An antibody against this site on bacterial large ribosomal subunit protein uL24 faced a surface crowded with lysine and arginine. The chemical problem was to accommodate those flexible, positively charged side chains while covering the few nonpolar residues among them. All structures and effects on binding reported here came from computational prediction, not from laboratory experiments.

Target sequence: MKVHKGDTVLVISGKDKGAKGKVLQAYPDRNRVLVEGVNRIKKHTAISTTQRGARSGGIVTQEAPIHVSNVMVVDSDGKPTRIGYRVDEETGKRVRISKRNGKDI

Starting Fv: VH: EVQLVQSGAEVKKPGDSLKISCKGSGYIFTLFGIGWVRQKPGKGLEWMGIIKTSNGVTRYSPSSLGQVSISVDKSISTAYLQWSSLKASDTAMYYCARFDDDDEEDAPNDFFDYWGQGTLVTVSS VL: QSVLTQPPSVSAAPGQKVTISCSGSNSNIGKFSVSWYQQLPETAPKLLIYENKIQASGIPDRFSGSKSGTSATLGITGLQTGDEADYYCGTRGLSKLTFVFGTGTKVTVL

Modelled complex:
Amino acid sequence: MKVHKGDTVLVISGKDKGAKGKVLQAYPDRNRVLVEGVNRIKKHTAISTTQRGARSGGIVTQEAPIHVSNVMVVDSDGKPTRIGYRVDEETGKRVRISKRNGKDI
Amino acid sequence: EVQLVQSGAEVKKPGDSLKISCKGSGYIFTLFGIGWVRQKPGKGLEWMGIIKTSNGVTRYSPSSLGQVSISVDKSISTAYLQWSSLKASDTAMYYCARFDDDDEEDAPNDFFDYWGQGTLVTVSS
Amino acid sequence: QSVLTQPPSVSAAPGQKVTISCSGSNSNIGKFSVSWYQQLPETAPKLLIYENKIQASGIPDRFSGSKSGTSATLGITGLQTGDEADYYCGTRGLSKLTFVFGTGTKVTVL
Repeated sequence: MKVHKGDTVLVISGKDKGAKGKVLQAYPDRNRVLVEGVNRIKKHTAISTTQRGARSGGIVTQEAPIHVSNVMVVDSDGKPTRIGYRVDEETGKRVRISKRNGKDI
Repeated sequence: EVQLVQSGAEVKKPGDSLKISCKGSGYIFTLFGIGWVRQKPGKGLEWMGIIKTSNGVTRYSPSSLGQVSISVDKSISTAYLQWSSLKASDTAMYYCARFDDDDEEDAPNDFFDYWGQGTLVTVSS
Repeated sequence: QSVLTQPPSVSAAPGQKVTISCSGSNSNIGKFSVSWYQQLPETAPKLLIYENKIQASGIPDRFSGSKSGTSATLGITGLQTGDEADYYCGTRGLSKLTFVFGTGTKVTVL
């Protein structure tokens, strides 16, 4: 999956189209990402009592994963880009680059 | 401000050679491929082939293979479509279009996101 | 060579919705994502939709795309006289380096 944890992405499709956010978690096996401030849903959680007697849980709002096809990575110029690769001469490993500006992601 | 600018219209006779051009600007030319698409008068779009601009690797449609040549000069960000001997049936509008040429197995499918203005080739018998 | 089949024409009054089907096979639409192109009279094609459903830059949300199995659909809501054009679907063929267009659909605004 070309989108990694820690990337800044632009949502290009769906209800959150136009939002930018940091990728909090990547799920390569499902082609999904969790994006800060994107696809917030209400979740019912169990109400529990802590050792100090405080109550926790109930209805919370949290991000839910979205499919990577709904996002584009934002490059060093703050603009959405497609991802290309270069080979790092010292390690021999592929490094992601912005196809828009040619710089590393 | 991505642009693909094609060479001007051509009027030719059967048997003439021809090389038409497509110059890319406003982007890193070698990071994208160029495809050629023809449209015969009153007909739909027909994909002819593509070239990876970084290394010159080509792929042709069955109808174009052996009929035309696609090439690139990356020093001037220009792709070419060339005939050695035109036929009257080659009368058409020819478009170049940019595509993302990432061929990795997990890469997203790409599409022709920017198009040239077209080059009208008329071959009168 | 594979062919993506589209209806030859569709029509509707201004403000209405039209849909355009694109029928393929498991080797093209079933495997690869679909893109849609608008060709206004006497102009070059323009990308409308890519990755089955994503509007290209500057394309309004009233253009929508979807894919199910080996078929894809372009929807146009709020039809305007400026939408009168030919529309083509497209996808990869048997590999990422091949491409195929649909037969094209003429949209007429009544």

Numbering is sequential along each chain. Binder residues are marked VH or VL, and unmarked numbered residues belong to the target. Each mutant was built on, and compared with, the running best, initially the starting Fv.

The first mutant had aspartate in place of both VH Glu104 and VH Asn109 in CDR-H3, and arginine in place of framework VL Tyr50. The glutamate had packed against Tyr85 and formed a salt bridge with Arg94, the asparagine had no steady contact, and the tyrosine grazed Ile12 and Met72. With these mutations, the modelled complex appeared far less stable. No reliable pose emerged to suggest which was responsible.

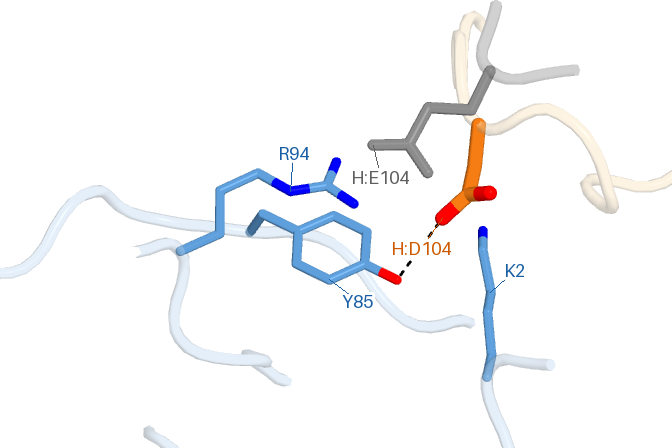
Aspartate in place of VH Glu104 beside Lys2, Tyr85 and Arg94, with old side chains gray, new ones orange and target residues blue. Each close-up shows one of several predicted models, with close polar atoms joined by dashes; the description keeps to bonds found in a majority of the models.

Arginine in place of VL Tyr50 was then tested alone, removing the ring that brushed Ile12 and Met72. Predicted affinity stayed about the same. The arginine lay near the like charge of Arg82, where neighboring binder carboxylates may have offset the repulsion.

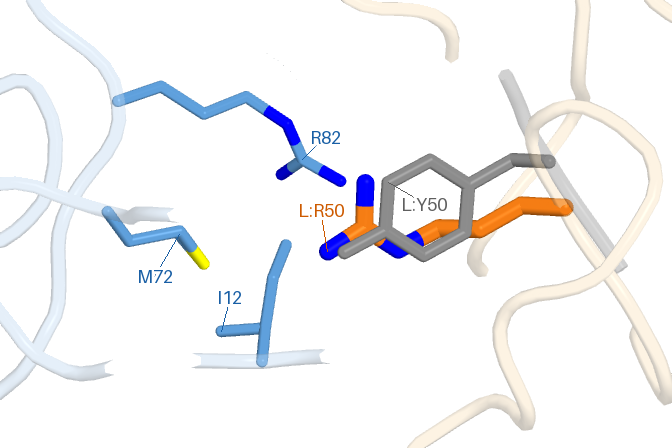
Arginine in place of VL Tyr50, with Ile12, Met72 and Arg82.

Aspartate in place of VH Glu104 alone shortened the side chain that reached Tyr85 and Arg94. The resulting binder was predicted to grip about as firmly. It lost the Tyr85 packing but kept the salt bridge, apparently enough here. Suspicion for the first mutant thus fell on VH Asp109 or on the combination.

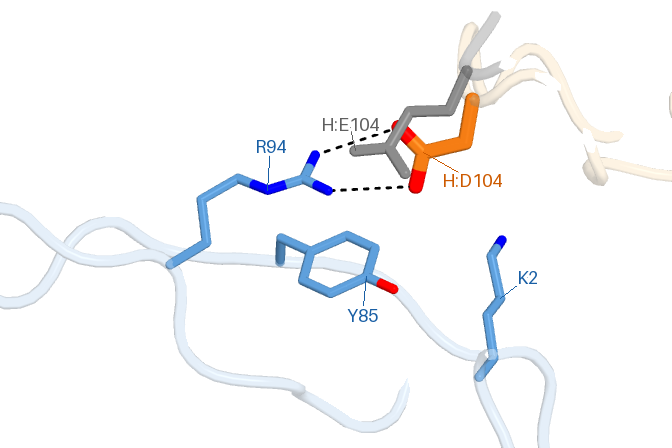
Aspartate in place of VH Glu104, with Lys2, Tyr85 and Arg94.

Next came tryptophan in place of VH Phe111, arginine in place of VH Asp113 and lysine in place of VL Ile54 in CDR-L2. The phenylalanine had packed on Arg82, the aspartate paired with its charge, and the isoleucine rested on Ile12. The complex was expected to be much less stable, and no pose was dependable. Adding positive charge against a basic surface was a plausible cause.

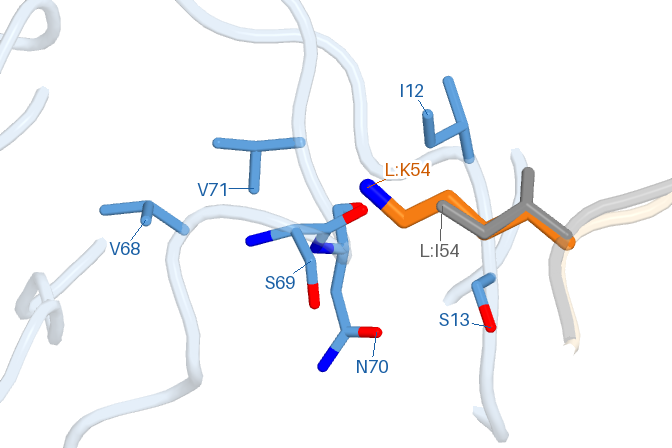
Lysine in place of VL Ile54, overlaid on the earlier pose near Ile12, Ser13 and Asn70.

Leucine in place of VH Pro108 (CDR-H3) and VL Phe32 (CDR-L1), with arginine in place of VL Lys96 (CDR-L3), altered residues lacking steady target contacts. The set was computed to be favorable and became the running best. The new residues also made no steady contact, and VH Asp100 stopped packing on Lys99, so the contacts did not explain the gain.

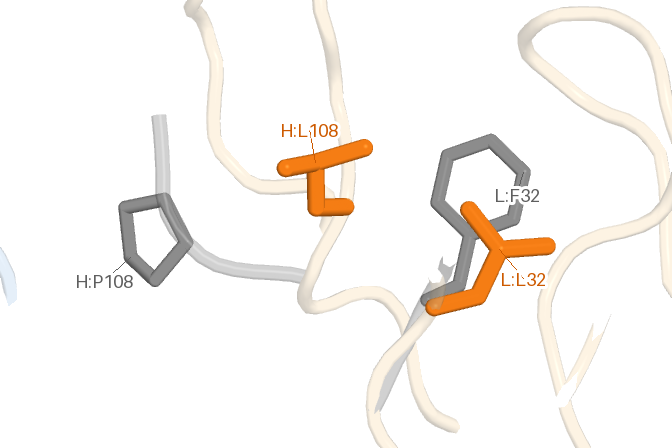
Leucine in place of VH Pro108 and VL Phe32, with the old binder overlaid on the new pose and no target residue within drawing range.

Isoleucine in place of VH Asn55 (CDR-H2) accompanied aspartate in place of VH Glu104 and arginine in place of VL Gln55 (CDR-L2). The asparagine had no steady contact, the glutamate now engaged Lys2, Tyr85 and Arg94, and the glutamine hydrogen-bonded to Lys17. Predicted binding deteriorated sharply, leaving no credible pose. An arginine facing Lys17 may have turned attraction into repulsion.

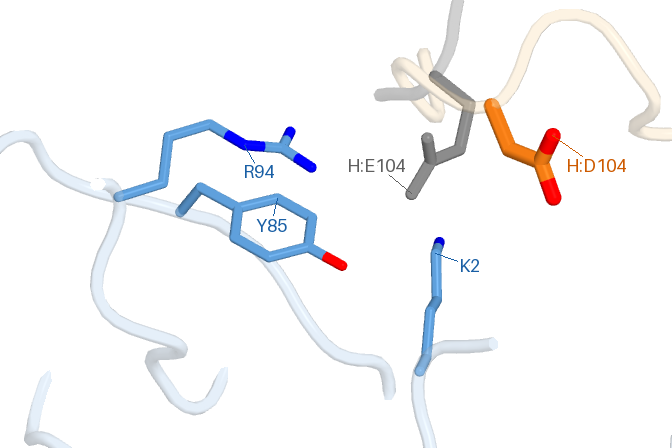
Aspartate in place of VH Glu104, shown against Lys2, Tyr85 and Arg94.

Another mutant carried valine in place of VH Ile28 (CDR-H1), alanine in place of VH Asp102 and leucine in place of VL Ile54. The original residues had, respectively, packed on Asn101, formed a salt bridge with Lys2 and touched Ile12. The computed complex appeared far less stable and had no settled geometry. Deleting the carboxylate was the largest chemical change, although altered packing could also have contributed.

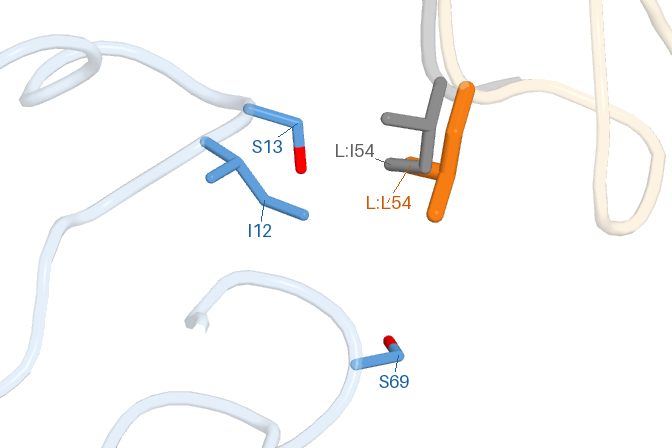
Leucine in place of VL Ile54, with Ile12, Ser13 and Ser69.

Threonine in place of VH Ile28, asparagine in place of VL Lys53 and aspartate in place of VL Gln55 changed the packing partner of Asn101 and the hydrogen-bond partners of Asn70 and Lys17. Predicted affinity fell steeply, without a reliable pose. Although aspartate complements lysine in charge, the shorter side chains may have fallen short of their partners.

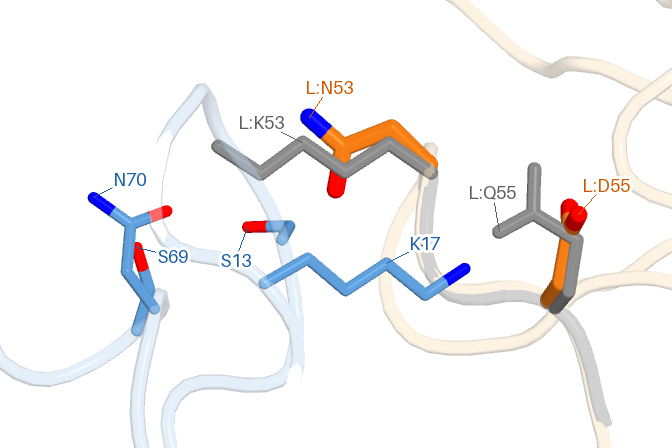
Asparagine in place of VL Lys53 and aspartate in place of VL Gln55, overlaid on the earlier pose near Lys17, Ser69 and Asn70.

Isoleucine in place of VH Leu31 (CDR-H1) was combined with proline in place of VH Asp103 and aspartate in place of VL Ile54. The leucine had packed on Ile97 and Lys99, the aspartate skimmed Gly84, Tyr85 and Arg94, and the isoleucine met Ile12. This binder was predicted to grip far less firmly and could not be placed with confidence. Proline may have distorted CDR-H3, and a carboxylate is a poor partner for Ile12.

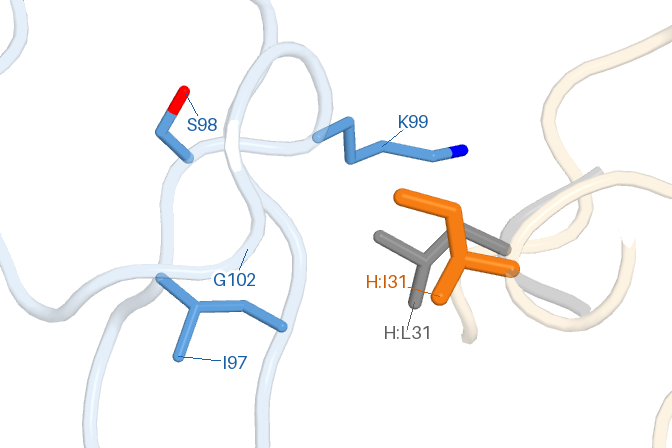
Isoleucine in place of VH Leu31, overlaid on the earlier pose near Ile97, Ser98 and Lys99.

The following mutant had tyrosine in place of VH Asp100, aspartate in place of VH Asn109 and serine in place of VL Ile54. VH Asp100 had formed salt bridges with Arg82 and Lys99, VH Asn109 now shared a backbone hydrogen bond with Arg82, and VL Ile54 covered Ile12. A much less stable complex was predicted, with no trustworthy pose. Losing the doubly paired carboxylate was one likely contributor.

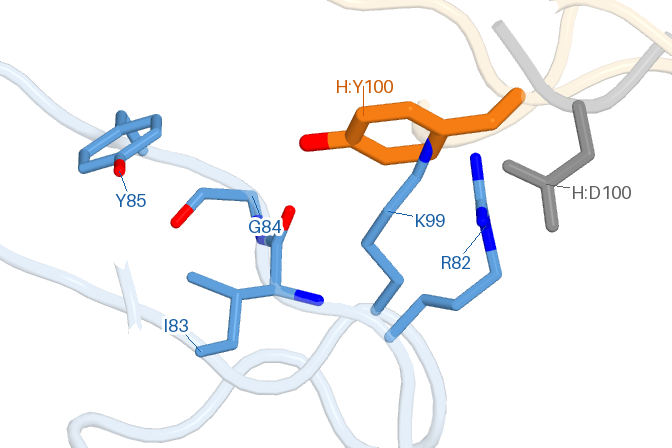
Tyrosine in place of VH Asp100, overlaid on the earlier pose near Arg82, Tyr85 and Lys99.

Tyrosine in place of both VH Asp101 and VH Phe111 came with glutamine in place of VL Glu51 (CDR-L2). These positions had supplied a backbone hydrogen bond with Lys99, packing on Arg82 and a salt bridge to Arg82, respectively. The set had little computed effect and was not retained. VH Tyr101 only brushed Arg82 and Lys99, and VL Gln51 grazed Ser69. However, VH Tyr111 both packed on and hydrogen-bonded to Arg82, and VH Asp100 gained a backbone hydrogen bond with it, perhaps balancing the losses.

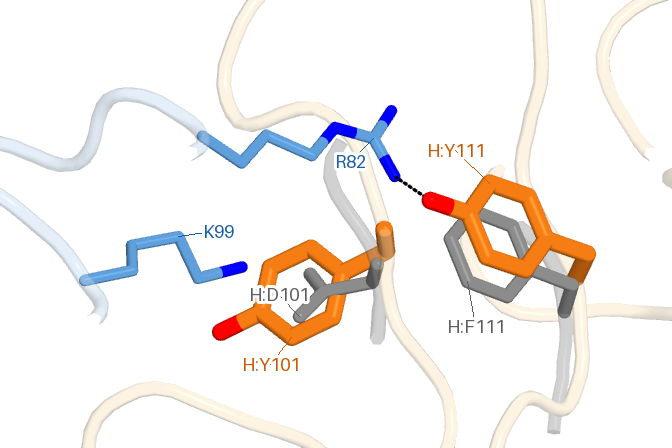
Tyrosine in place of VH Asp101 and VH Phe111, with Arg82 and Lys99.

Serine in place of VH Ala107 added a hydroxyl at a CDR-H3 position with no steady target contact. Predicted binding improved, and this mutant became the running best. The serine made no lasting contact either, so any benefit was presumably indirect, perhaps through loop conformation.

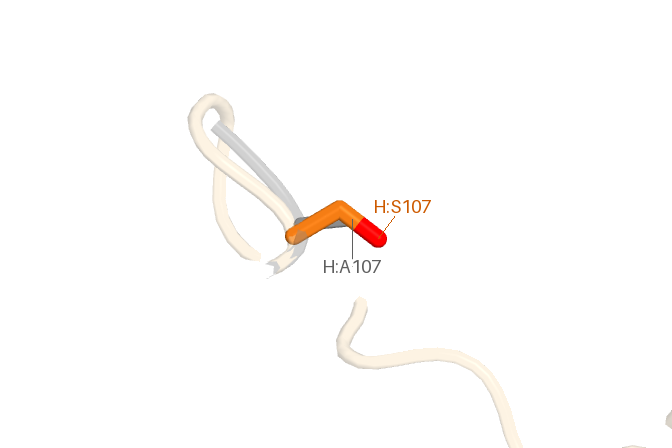
Serine in place of VH Ala107, with no target residue close enough to draw.

Aspartate in place of VH Asn109 was next examined alone, at a residue sharing a backbone hydrogen bond with Arg82. The modelled complex appeared far less stable. The aspartate held no steady contact, and three other interactions vanished: VH Asp101 with Lys99, VH Glu104 with Lys2 and VL Glu51 with Arg82. An extra charge in this already acidic loop may have disturbed its shape, consistent with both earlier mutants containing it.

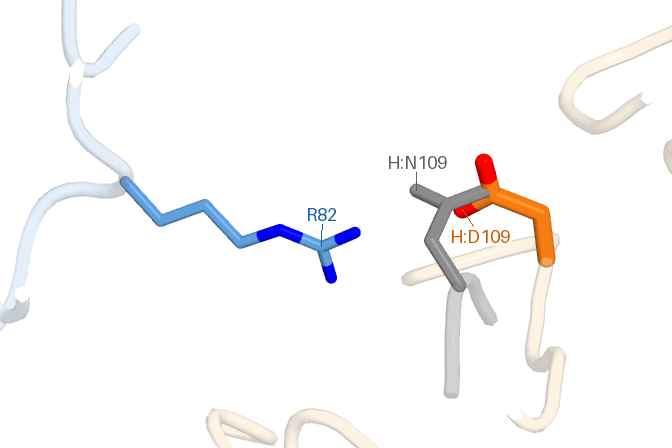
Aspartate in place of VH Asn109, with Arg82.

Alanine in place of VH Leu31, glutamine in place of VH Glu104 and leucine in place of VH Phe111 changed residues that packed, in turn, on Ile97 and Lys99, on Lys2, and on Arg82. Predicted affinity dropped greatly, and no convincing pose was found. Nonpolar bulk, a negative charge and an aromatic face were removed together, and any could have mattered.

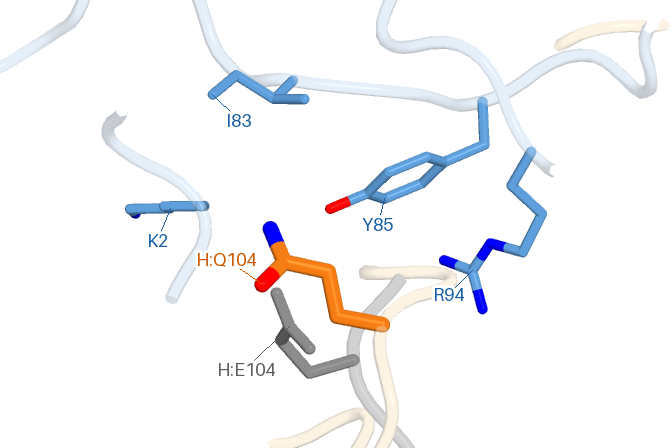
Glutamine in place of VH Glu104, with Lys2, Tyr85 and Arg94.

Aspartate in place of VH Glu104 and arginine in place of VL Tyr50 were then joined by asparagine in place of VH Asp106. The glutamate had packed on Lys2, the tyrosine grazed Met72, and VH Asp106 had no steady contact. The resulting binder was predicted to grip more firmly and became the running best. VH Asp104 still packed on Lys2, VL Arg50 sat near Arg82, and VH Asn106 made no steady contact. Reduced charge crowding in CDR-H3 might explain the gain, but the asparagine was never tested alone, and the other two mutations had been neutral only on the starting Fv.

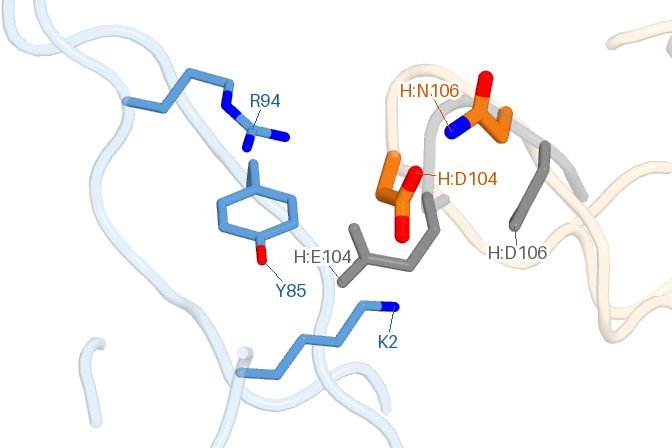
Aspartate in place of VH Glu104 and asparagine in place of VH Asp106, with Lys2, Tyr85 and Arg94.

Asparagine in place of both VH Asp100 and VH Phe111 was paired with glutamate in place of VH Asp104. The first two had packed on Arg82, with VH Asp100 also pairing with the charges of Arg82 and Lys99, while the third touched Lys2. The complex was expected to be much less stable, and its pose was unresolved. Because glutamate had served in earlier running bests, the changes around Arg82 seemed the likelier cause.

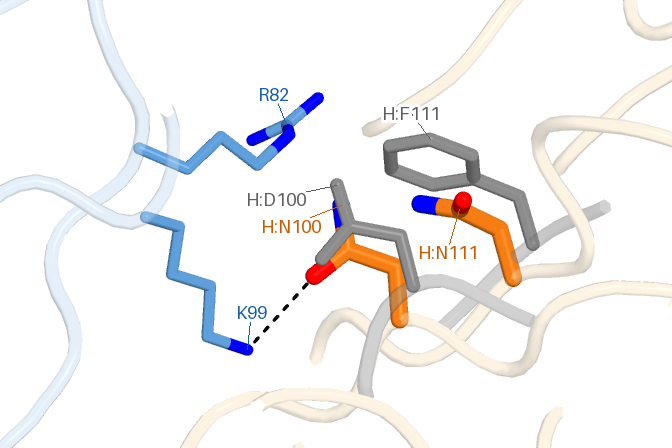
Asparagine in place of VH Asp100 and VH Phe111, with Arg82 and Lys99.

Tyrosine in place of VH Lys52 (CDR-H2) accompanied two reversions, alanine in place of VH Ser107 and tyrosine in place of VL Arg50. Neither VH residue had a steady contact, and the arginine lay near Arg82. The combination was computed to be strongly unfavorable, with no reliable pose. Giving up the beneficial serine may have contributed, but the contacts offered no explanation.

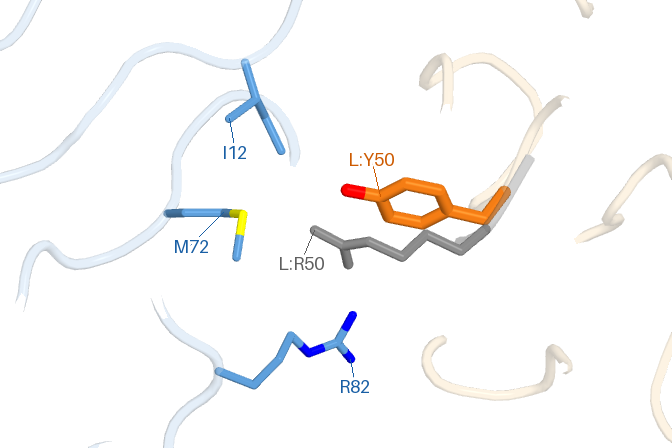
Tyrosine in place of VL Arg50, with Ile12, Met72 and Arg82.

Valine in place of VH Asp100 alone altered the residue that packed on Arg82, shared a backbone hydrogen bond with it and formed salt bridges with both it and Lys99. Predicted binding deteriorated severely, and no dependable pose remained. Together with the tyrosine- and asparagine-containing mutants, this suggested that the two basic side chains needed a carboxylate here.

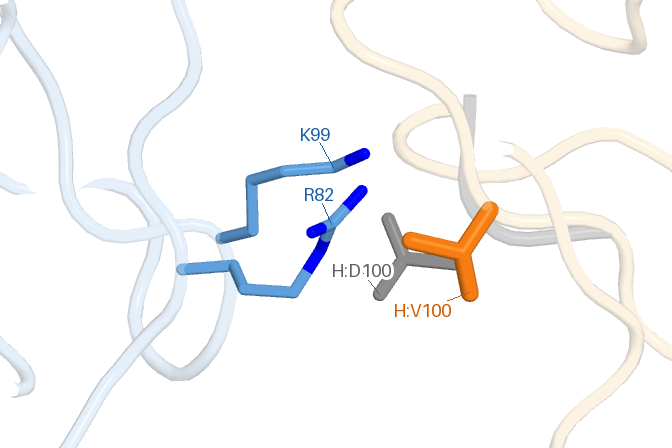
Valine in place of VH Asp100, overlaid on the earlier pose near Arg82 and Lys99.

The best design overall carried VH Asp104, Asn106, Ser107 and Leu108 with VL Leu32, Arg50 and Arg96. Its predicted binding was far better than that of the starting Fv, although the modelled interface was only moderately certain.

Final Fv: VH: EVQLVQSGAEVKKPGDSLKISCKGSGYIFTLFGIGWVRQKPGKGLEWMGIIKTSNGVTRYSPSSLGQVSISVDKSISTAYLQWSSLKASDTAMYYCARFDDDDDENSLNDFFDYWGQGTLVTVSS VL: QSVLTQPPSVSAAPGQKVTISCSGSNSNIGKLSVSWYQQLPETAPKLLIRENKIQASGIPDRFSGSKSGTSATLGITGLQTGDEADYYCGTRGLSRLTFVFGTGTKVTVL

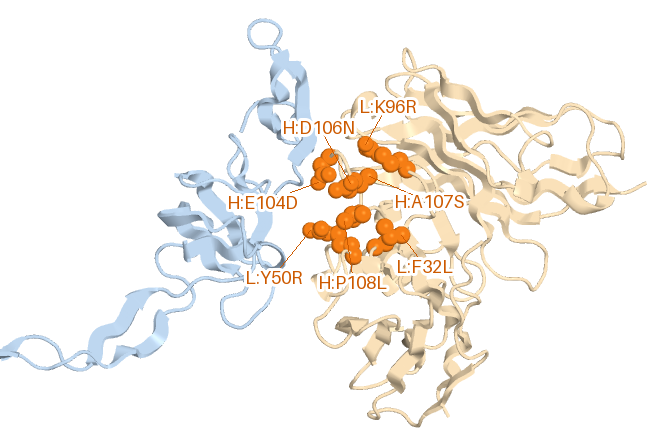
The final complex, with the target pale blue, the binder pale orange and side chains differing from the start as orange spheres.

For this target, the predictions favored a binder organized around Arg82 and Lys99. Single mutants gave the clearest support for a carboxylate at VH 100, neutral asparagine at VH 109 and serine at VH 107. Less direct evidence favored an aromatic ring at VH 111, either phenylalanine or tyrosine, and acidic residues at VH 102 and 104 near Lys2. Around this center, VH Ile28, Leu31 and Phe32 supplied packing on Asn101, Ile97 and Lys99, and VL Ile54 covered Ile12. VL Lys53 hydrogen-bonded to Ser69 and Asn70, while VL Gln55 and Asp61 engaged Lys17. These outer positions were changed only in combinations or not at all, so their individual needs remained uncertain.

The predictions argued against removing the VH 100 carboxylate or adding one at VH 109, and more tentatively against replacing VL Ile54 or putting positive charge at VH 113 or VL 55. They favored well-placed acidic residues over simply adding more, and showed that loop positions without steady target contacts could also improve modelled binding.